A loop tyrosine stands out at this site on the target, a bacterial AMP-activated protein kinase glycogen-binding domain-containing protein. The starting antibody Fv gathers much of its CDR-H3 around that ring, and the rest of the site offers tryptophans and a run of charged loop residues. Every structure and every change in binding described here is computed, not measured.

Target sequence: MLTMKKNGNRVWVTFTFSPTYSVEDVAVSGEWNEWKEEPMKQKKNGDYYITKILRAGDSFQFGYKVNQNDWLTEEACPSVPTVYASQNSLLTL

Starting design: VH: QVQLQQSGPRLVRPSQTLSLTCAISGDSISNRNFYWSWIRQSPSRGLEWLGRTHNRGTWKNKYAVSVESRITVNPDTSRNQFTLQLNSVTPEDTALYYCARAPFGGPPLSFLDYWGQGTLVTVSS VL: QSALTQPASVSGSPGQSITISCTGTSSDVGLINRIHWYQQHPDKAPKVLLYEVSKRPSGVSSRFSGSKSGNTASLTISGLQAEDQADYHCQSLDDDLRLVFGGGTKLTVL

A model of the two together, with the target as the first chain:
Amino acid sequence: MLTMKKNGNRVWVTFTFSPTYSVEDVAVSGEWNEWKEEPMKQKKNGDYYITKILRAGDSFQFGYKVNQNDWLTEEACPSVPTVYASQNSLLTL
Amino acid sequence: QVQLQQSGPRLVRPSQTLSLTCAISGDSISNRNFYWSWIRQSPSRGLEWLGRTHNRGTWKNKYAVSVESRITVNPDTSRNQFTLQLNSVTPEDTALYYCARAPFGGPPLSFLDYWGQGTLVTVSS
Amino acid sequence: QSALTQPASVSGSPGQSITISCTGTSSDVGLINRIHWYQQHPDKAPKVLLYEVSKRPSGVSSRFSGSKSGNTASLTISGLQAEDQADYHCQSLDDDLRLVFGGGTKLTVL
């Protein structure tokens, strides 16, 4: 799930991952920092979240690394194929 | 079929610049989905990643710390190739040099899926 | 920065299973999650065998499998064959997005 708040040419993007199975960690990884994995914080309800400040008018491919192994897309975003039969989410700002 | 074909001199004298070329067929060097890398191999150090170039609208480079003061990786879009320049070589730079392609973005990140044939470079007086 | 440690050599007989380890430092668990494996025959370039611990590219035999436990990744070769005699390298990506290789393992098929 994504929520966005635009402030000038900046967009505050909050990524929320809601687990549907046993999850011990989640990281977001995307083009904005050359796919560095960024650990997400866990809420009391079990959801994971992180907020990024990104530039309006940019687009970024990204995904979630779950349990240090599974690669998952964001359901709120269009998917694009990768070169190895997986998919990335596309964030358009 | 993606293919990487290497060329360049095999003997370089100490203090000179080592220059190698990697020509790409079956893909474009401008493809934003890939990094274009140089690796070397020696008995004493094994495989050693040297650096890469990558098209992100402008060309971005990253180098191994051990060589970053001496290395340049240059793309050549008109010839669909990229080059390695390593300045001020010593006999410790004697190695088998490879060019290689790495996927950029998403899984699988950072593995080298196509390799050149290798060029053995000897640095000797 | 983390280093990757491999045994210098392993050996096995045809038909057996063997395992090659690749160990990172205990403080960098992320390094092991990004492990890739390469096979290199004499006088040939390395060829990717597995990526991201256990994923197998098209055309790689199911006799090759990968796993991890703690700060160690493992390559397992089942049904060992003479053509499996080669050098095997593990590789990961450090926190600065630089590639790191293990020292390599020479597999001898007896």

Numbering runs sequentially along each chain rather than following an antibody scheme. The tyrosine is target Y84, surrounded at the start by heavy-chain P103, P108, F111 and D113. Heavy-chain F104 and L109 rest on target W35, and heavy-chain R52 and R56 form salt bridges with target E34 and E31 respectively. The light chain reaches target E34, K36 and Q68. Each candidate is built from and compared with the working design, the best one so far.

The first candidate, heavy-chain G105I+G106Y, replaces CDR-H3 glycines that both graze target W35 and N88, with G106 also skimming target W71. The modelled interface deteriorates, and the starting design stays. No reliable pose emerges. Glycine allows tight turns and close backbone approach, so bulky side chains may distort or crowd this loop.

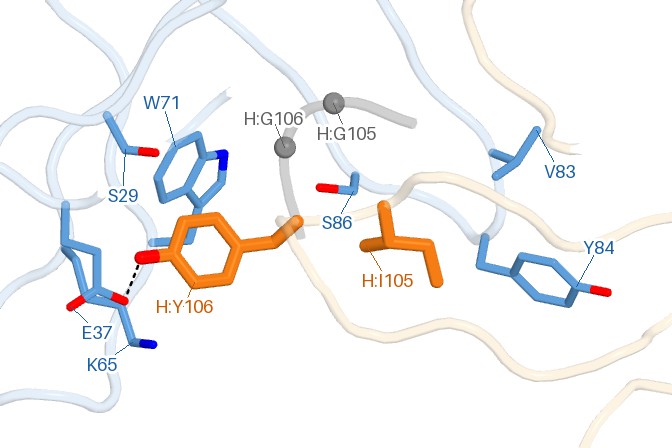
Heavy-chain G105I+G106Y near target W71, V83, Y84 and S86, with old side chains in gray, new ones in orange and target residues in blue. Dashes in these pictures mark polar contacts in a single prediction; the text goes by what most predictions agree on, which may be fewer bonds.

Heavy-chain S30D changes a CDR-H1 serine that has no lasting contact with the target. Predicted binding is essentially unchanged, and the mutation is not kept. The aspartate finds no partner either, which suggests that its charge sits too far away to matter.

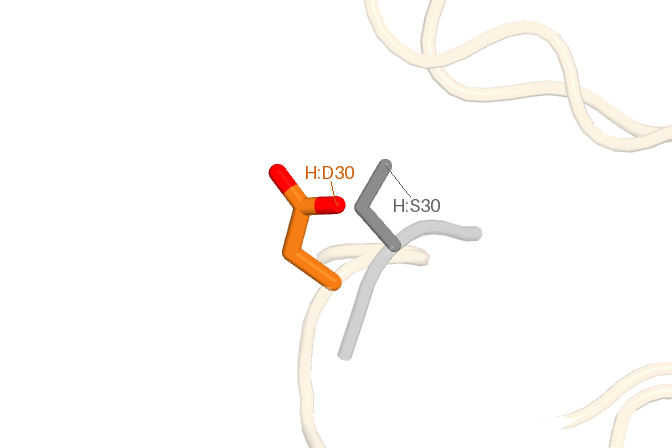
Heavy-chain S30D, with no target residue close enough to be drawn.

Heavy-chain P108G+F111P alters two CDR-H3 residues that lie against target Y84. This candidate is predicted to bind more weakly and is dropped. Its placement on the target is uncertain. Both mutations remove nonpolar surface from around the tyrosine and change the loop's backbone freedom, so either could be responsible.

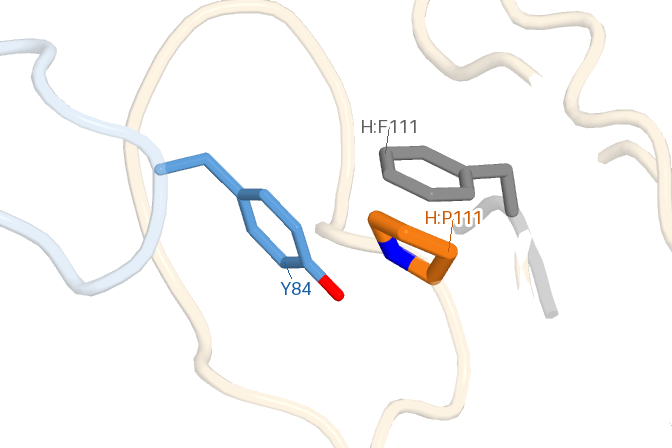
Heavy-chain F111P beside target Y84.

In heavy-chain P103V + light-chain R98Y, the original proline touches target Y84, while the CDR-L3 arginine has no stable target partner. The modelled interface improves, and this becomes the working design. The valine still meets Y84, and the new tyrosine stays out of contact. In CDR-H1, heavy-chain R32 gains a salt bridge to target E31 and a hydrogen bond to the target S59 backbone, and heavy-chain N33 bonds to target Q61. Releasing the proline's constraint may let neighbouring loops settle, though neither mutation is tested alone.

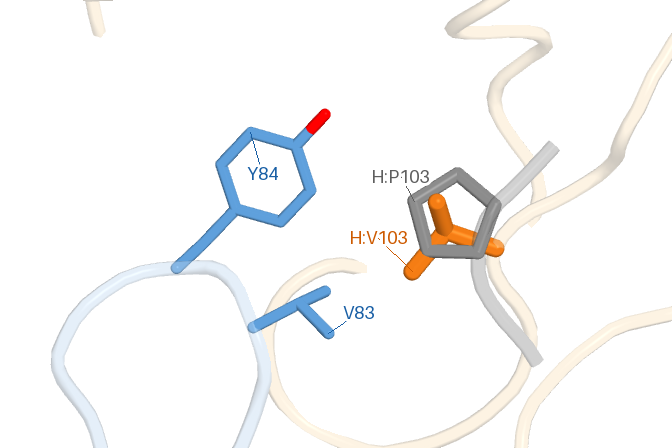
Heavy-chain P103V next to target V83 and Y84.

Next comes heavy-chain R56Y+F111P. The CDR-H2 arginine here lies against target E31 and F60, pairs with D58 and bonds to the S59 backbone, while the phenylalanine flanks target Y84. Predicted binding is far weaker, so the pair is discarded. There is no dependable pose to inspect. F111P is common to this and an earlier setback, which casts suspicion on losing the aromatic ring without proving the case.

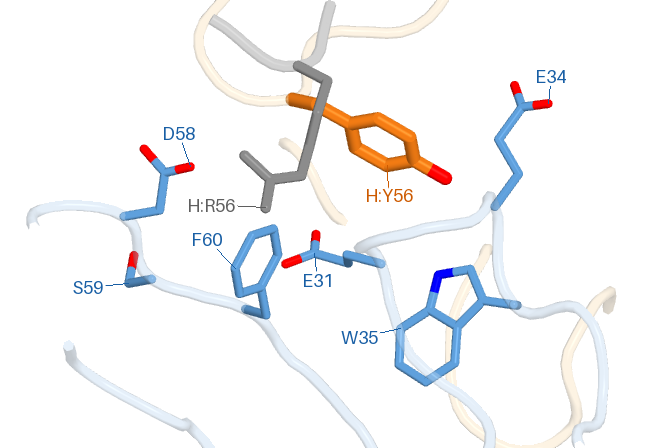
Heavy-chain R56Y among target E31, D58, S59 and F60.

Heavy-chain N33E+F111H changes the asparagine bonded to target Q61 and the phenylalanine against target Y84. The modelled interface deteriorates, and neither is carried forward. The glutamate contacts target T82 and bonds to the V83 backbone. The histidine touches and hydrogen-bonds to Y84, but heavy-chain D113 loses its packing there. The new bonds may not repay the cost of taking polar groups out of water.

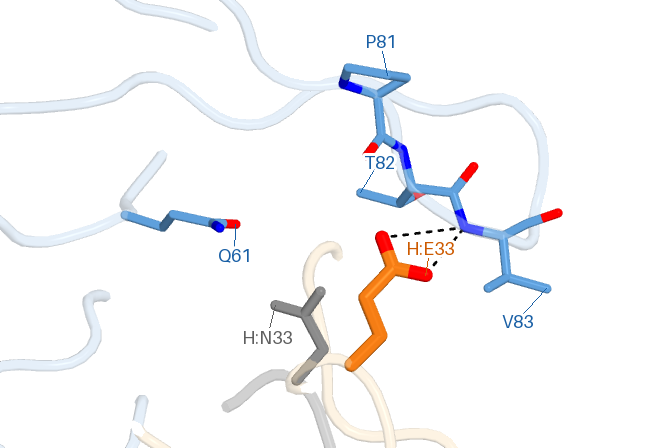
Heavy-chain N33E alongside target Q61, P81, T82 and V83.

Heavy-chain G106Y+F111W enlarges a glycine whose backbone now bonds to target N88, along with the same phenylalanine at target Y84. The candidate is predicted to bind much more weakly and is set aside. It cannot be placed with confidence. Crowding at either position is plausible, and keeping an aromatic residue at heavy-chain position 111 is not enough to rescue this pair.

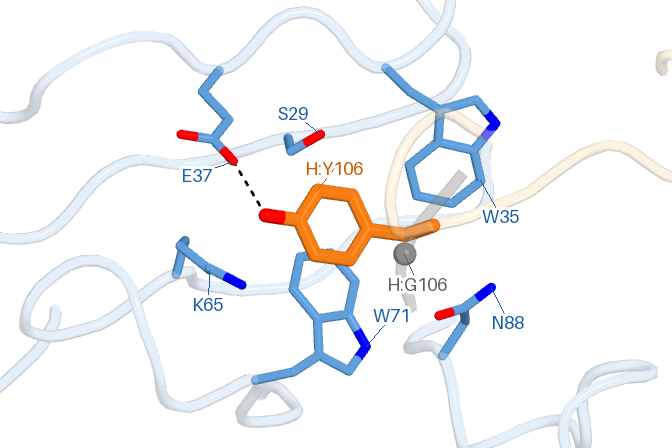
Heavy-chain G106Y near target W35, W71 and N88.

In heavy-chain Y35K+L109T, the CDR-H1 tyrosine only brushes target E34, whereas the CDR-H3 leucine rests on target W35. The modelled interface deteriorates sharply, and the working design stands. The lysine likewise only brushes E34, and the threonine loses the tryptophan. Hydrogen bonds to target S59 and S86 disappear, despite new contacts with E31 and K36. A short, polar threonine is probably a poor cover for the indole ring, although the lysine may contribute.

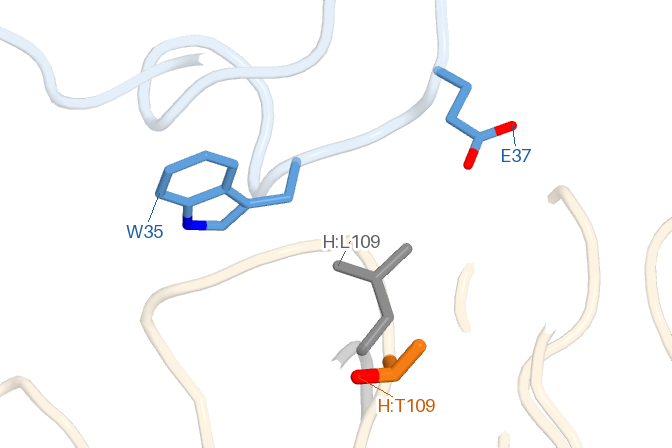
Heavy-chain L109T beside target W35 and E37.

Heavy-chain G105Y+D113Y replaces a glycine at the edge of target W35 and an aspartate that both touches and hydrogen-bonds to target Y84. Much weaker binding is predicted, and the candidate is dropped. With no trustworthy pose, the cause could be crowding in the loop, loss of the aspartate's bond, or both.

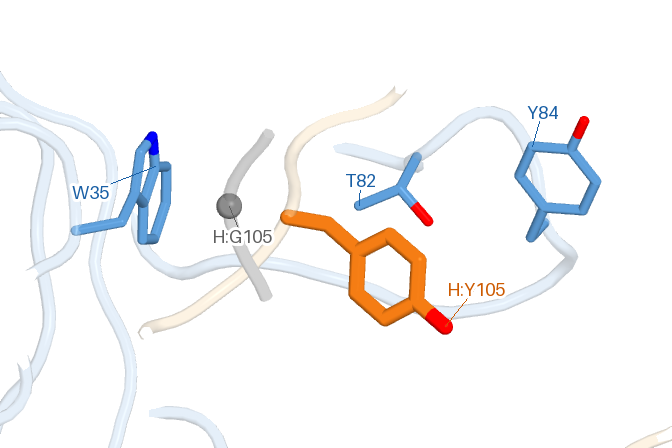
Heavy-chain G105Y laid onto the earlier design's pose, near target W35, T82 and Y84.

Heavy-chain L109K changes only the leucine on target W35. The modelled interface deteriorates, so leucine stays. The lysine hydrogen-bonds to target S29 and the W35 backbone and forms a salt bridge with E37, and neighbouring CDR-H3 residues gain packing. These additions look attractive, but the single mutation suggests that nonpolar cover on the tryptophan is worth more than polar contacts that must compete with water.

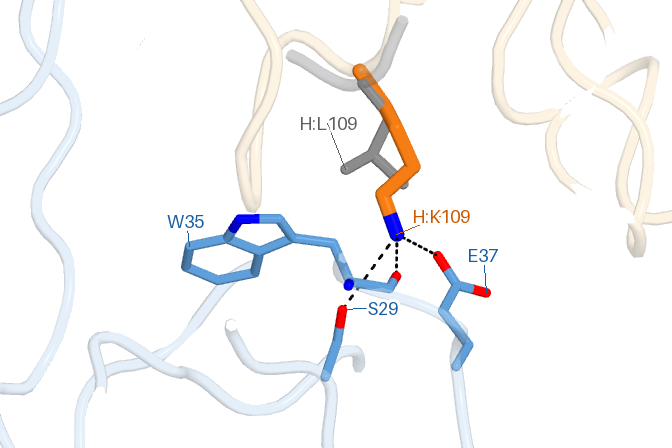
Heavy-chain L109K with target S29, W35 and E37.

Heavy-chain S110G + light-chain G30K involves CDR-H3 and CDR-L1 residues with no persistent target contact. The candidate is predicted to bind more tightly and becomes the working design. The glycine remains out of contact, and the lysine just reaches target E37. Light-chain R34 gains a salt bridge to E37, light-chain N33 bonds to the target Q68 backbone, and the heavy-chain G105 backbone bonds to target N88. CDR-H1 loses its bonds to target S59 and Q61. Added loop flexibility or positive charge near an acidic patch could each explain the gain.

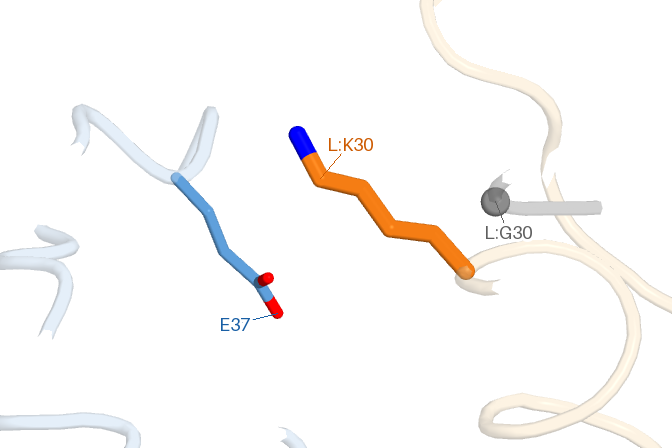
Light-chain G30K near target E37.

Heavy-chain N33Y replaces an asparagine that by now only grazes target Q61. The modelled interface improves, and the mutation is carried forward. The tyrosine hydrogen-bonds to Q61 and lies across target Q61, T82 and V83. Elsewhere, packing on target E34 and V83 grows, and light-chain D96 pairs with target K36. The ring probably suits this strand surface because it combines broad contact with a polar tip, which neither asparagine nor the earlier glutamate does as fully.

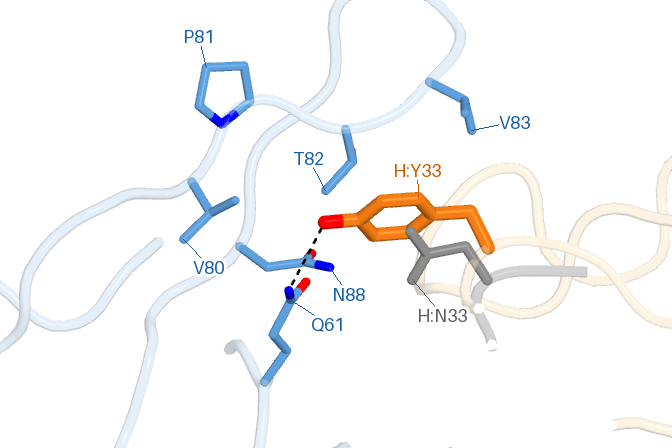
Heavy-chain N33Y beside target Q61, T82 and V83.

Heavy-chain R56K+G105F changes the arginine, now salt-bridged to target E31 and contacting S59 and F60, and the glycine bonded to target N88. Predicted binding weakens greatly, and both are rejected. The lysine touches E31 and bonds to its backbone but makes no salt bridge. The phenylalanine merely skims target W35, T82 and N88, the N88 bond is gone, and adjacent heavy-chain V103 and F104 lose contacts. That pattern suggests a displaced CDR-H3, consistent with the other bulky replacements of this glycine.

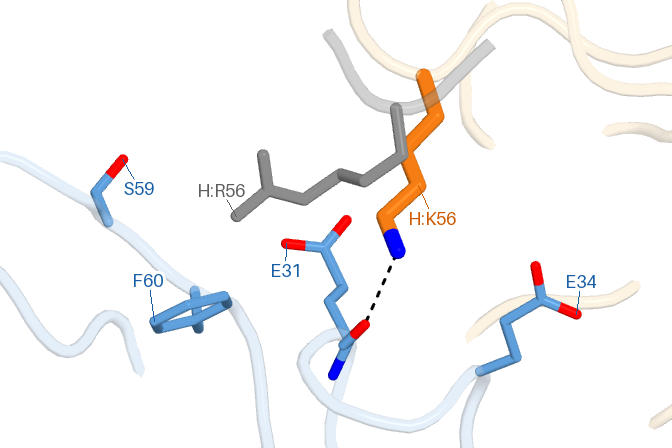
Heavy-chain R56K among target E31, E34, S59 and F60.

Heavy-chain Y35A+N55Y alters CDR-H1 and CDR-H2 residues that make no sustained target contact in the working design. Tighter binding is predicted, and both mutations are kept. Neither new side chain engages the target. Heavy-chain R32 now lies against target Q61, and at target E34 a hydrogen bond from heavy-chain H54 and packing from K60 replace the heavy-chain R52 salt bridge. The benefit appears indirect, perhaps through loop repositioning, and cannot be assigned to either mutation.

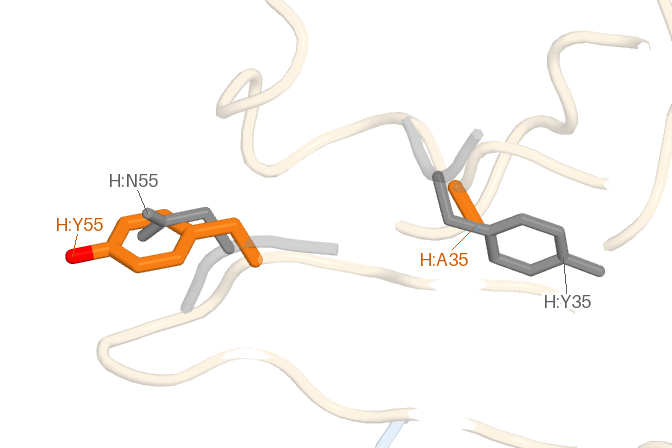
Heavy-chain Y35A+N55Y, with no target residue near enough to be drawn.

Heavy-chain R56P removes the arginine that touches and pairs with target E31 and bonds to the target S59 backbone. The modelled interface holds about level, and the working design keeps its arginine. Proline makes only glancing contact with target E31 and E34, and heavy-chain R32 leaves target Q61. The arginine's contacts thus seem dispensable here, hinting that the losses with R56Y and R56K owe more to their companion mutations.

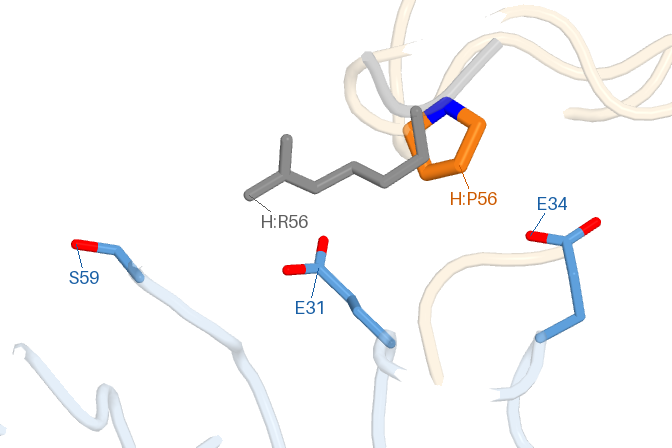
Heavy-chain R56P near target E31, E34 and S59.

Heavy-chain L109I + light-chain Y51L changes the leucine on target W35 and a framework tyrosine that now leans on target Y84. The modelled interface deteriorates severely, and the pair is dropped. Isoleucine still contacts W35, but the light-chain leucine no longer engages the target, and heavy-chain Y33 loses packing on target Q61 and T82. Losing the ring beside Y84 is the likelier cause, though isoleucine's different branching may also matter.

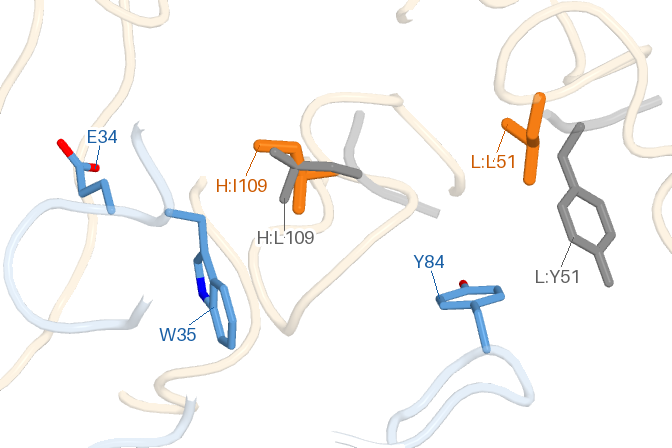
Heavy-chain L109I + light-chain Y51L with target E34, W35 and Y84.

In heavy-chain P107A + light-chain V29I, the proline sits on target W71 and the CDR-L1 valine lightly touches target Q68. Predicted binding is about the same, so the working design is retained. Alanine keeps the W71 contact and adds a backbone bond to target S86, while isoleucine remains at the fringe of Q68. Heavy-chain V103 loses its contact with target V83. A small nonpolar residue appears sufficient against W71.

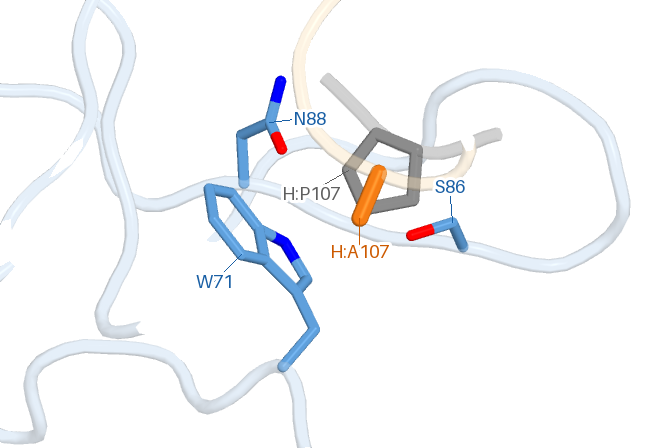
Heavy-chain P107A beside target W71, S86 and N88.

The best design overall carries heavy-chain N33Y+Y35A+N55Y+P103V+S110G and light-chain G30K+R98Y. It is predicted to bind far more tightly than the start, and its interface is modelled with confidence.

Final design: VH: QVQLQQSGPRLVRPSQTLSLTCAISGDSISNRYFAWSWIRQSPSRGLEWLGRTHYRGTWKNKYAVSVESRITVNPDTSRNQFTLQLNSVTPEDTALYYCARAVFGGPPLGFLDYWGQGTLVTVSS VL: QSALTQPASVSGSPGQSITISCTGTSSDVKLINRIHWYQQHPDKAPKVLLYEVSKRPSGVSSRFSGSKSGNTASLTISGLQAEDQADYHCQSLDDDLYLVFGGGTKLTVL

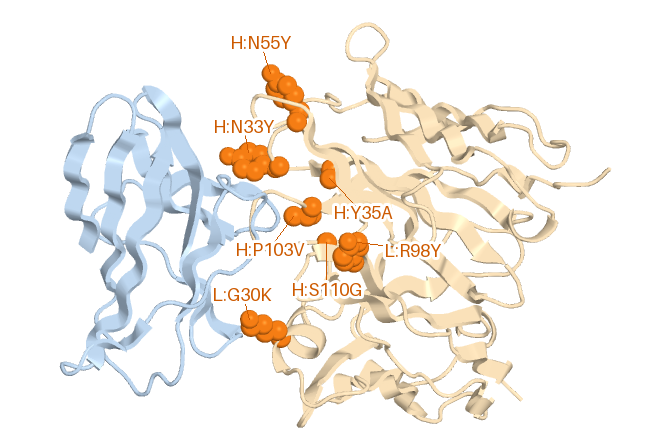
The whole final complex, with the target in pale blue, the binder in pale orange and side chains that differ from the start as orange spheres.

The predictions favor a binder that encloses target Y84 and covers target W35. Around Y84, that means aromatic rings at heavy-chain F111 and light-chain Y51, compact nonpolar residues at heavy-chain V103 and P108, and a hydrogen-bond partner at heavy-chain D113, although this evidence comes from paired mutations. Single mutations give the clearest support to leucine at heavy-chain 109 against target W35, and to tyrosine at heavy-chain 33 across target Q61, T82 and V83. Glycine is favored at heavy-chain 105 and 106, where the backbone approaches target N88.

At the rim, the favored design offers complementary charges: heavy-chain R32 for target E31, light-chain K30 and R34 for target E37, and light-chain D96 for target K36. Heavy-chain positions 30, 56 and 107 show some tolerance. The predictions argue against adding bulk at the glycine pair, disturbing the rings around target Y84, or trading the nonpolar contact on target W35 for extra hydrogen bonds and salt bridges.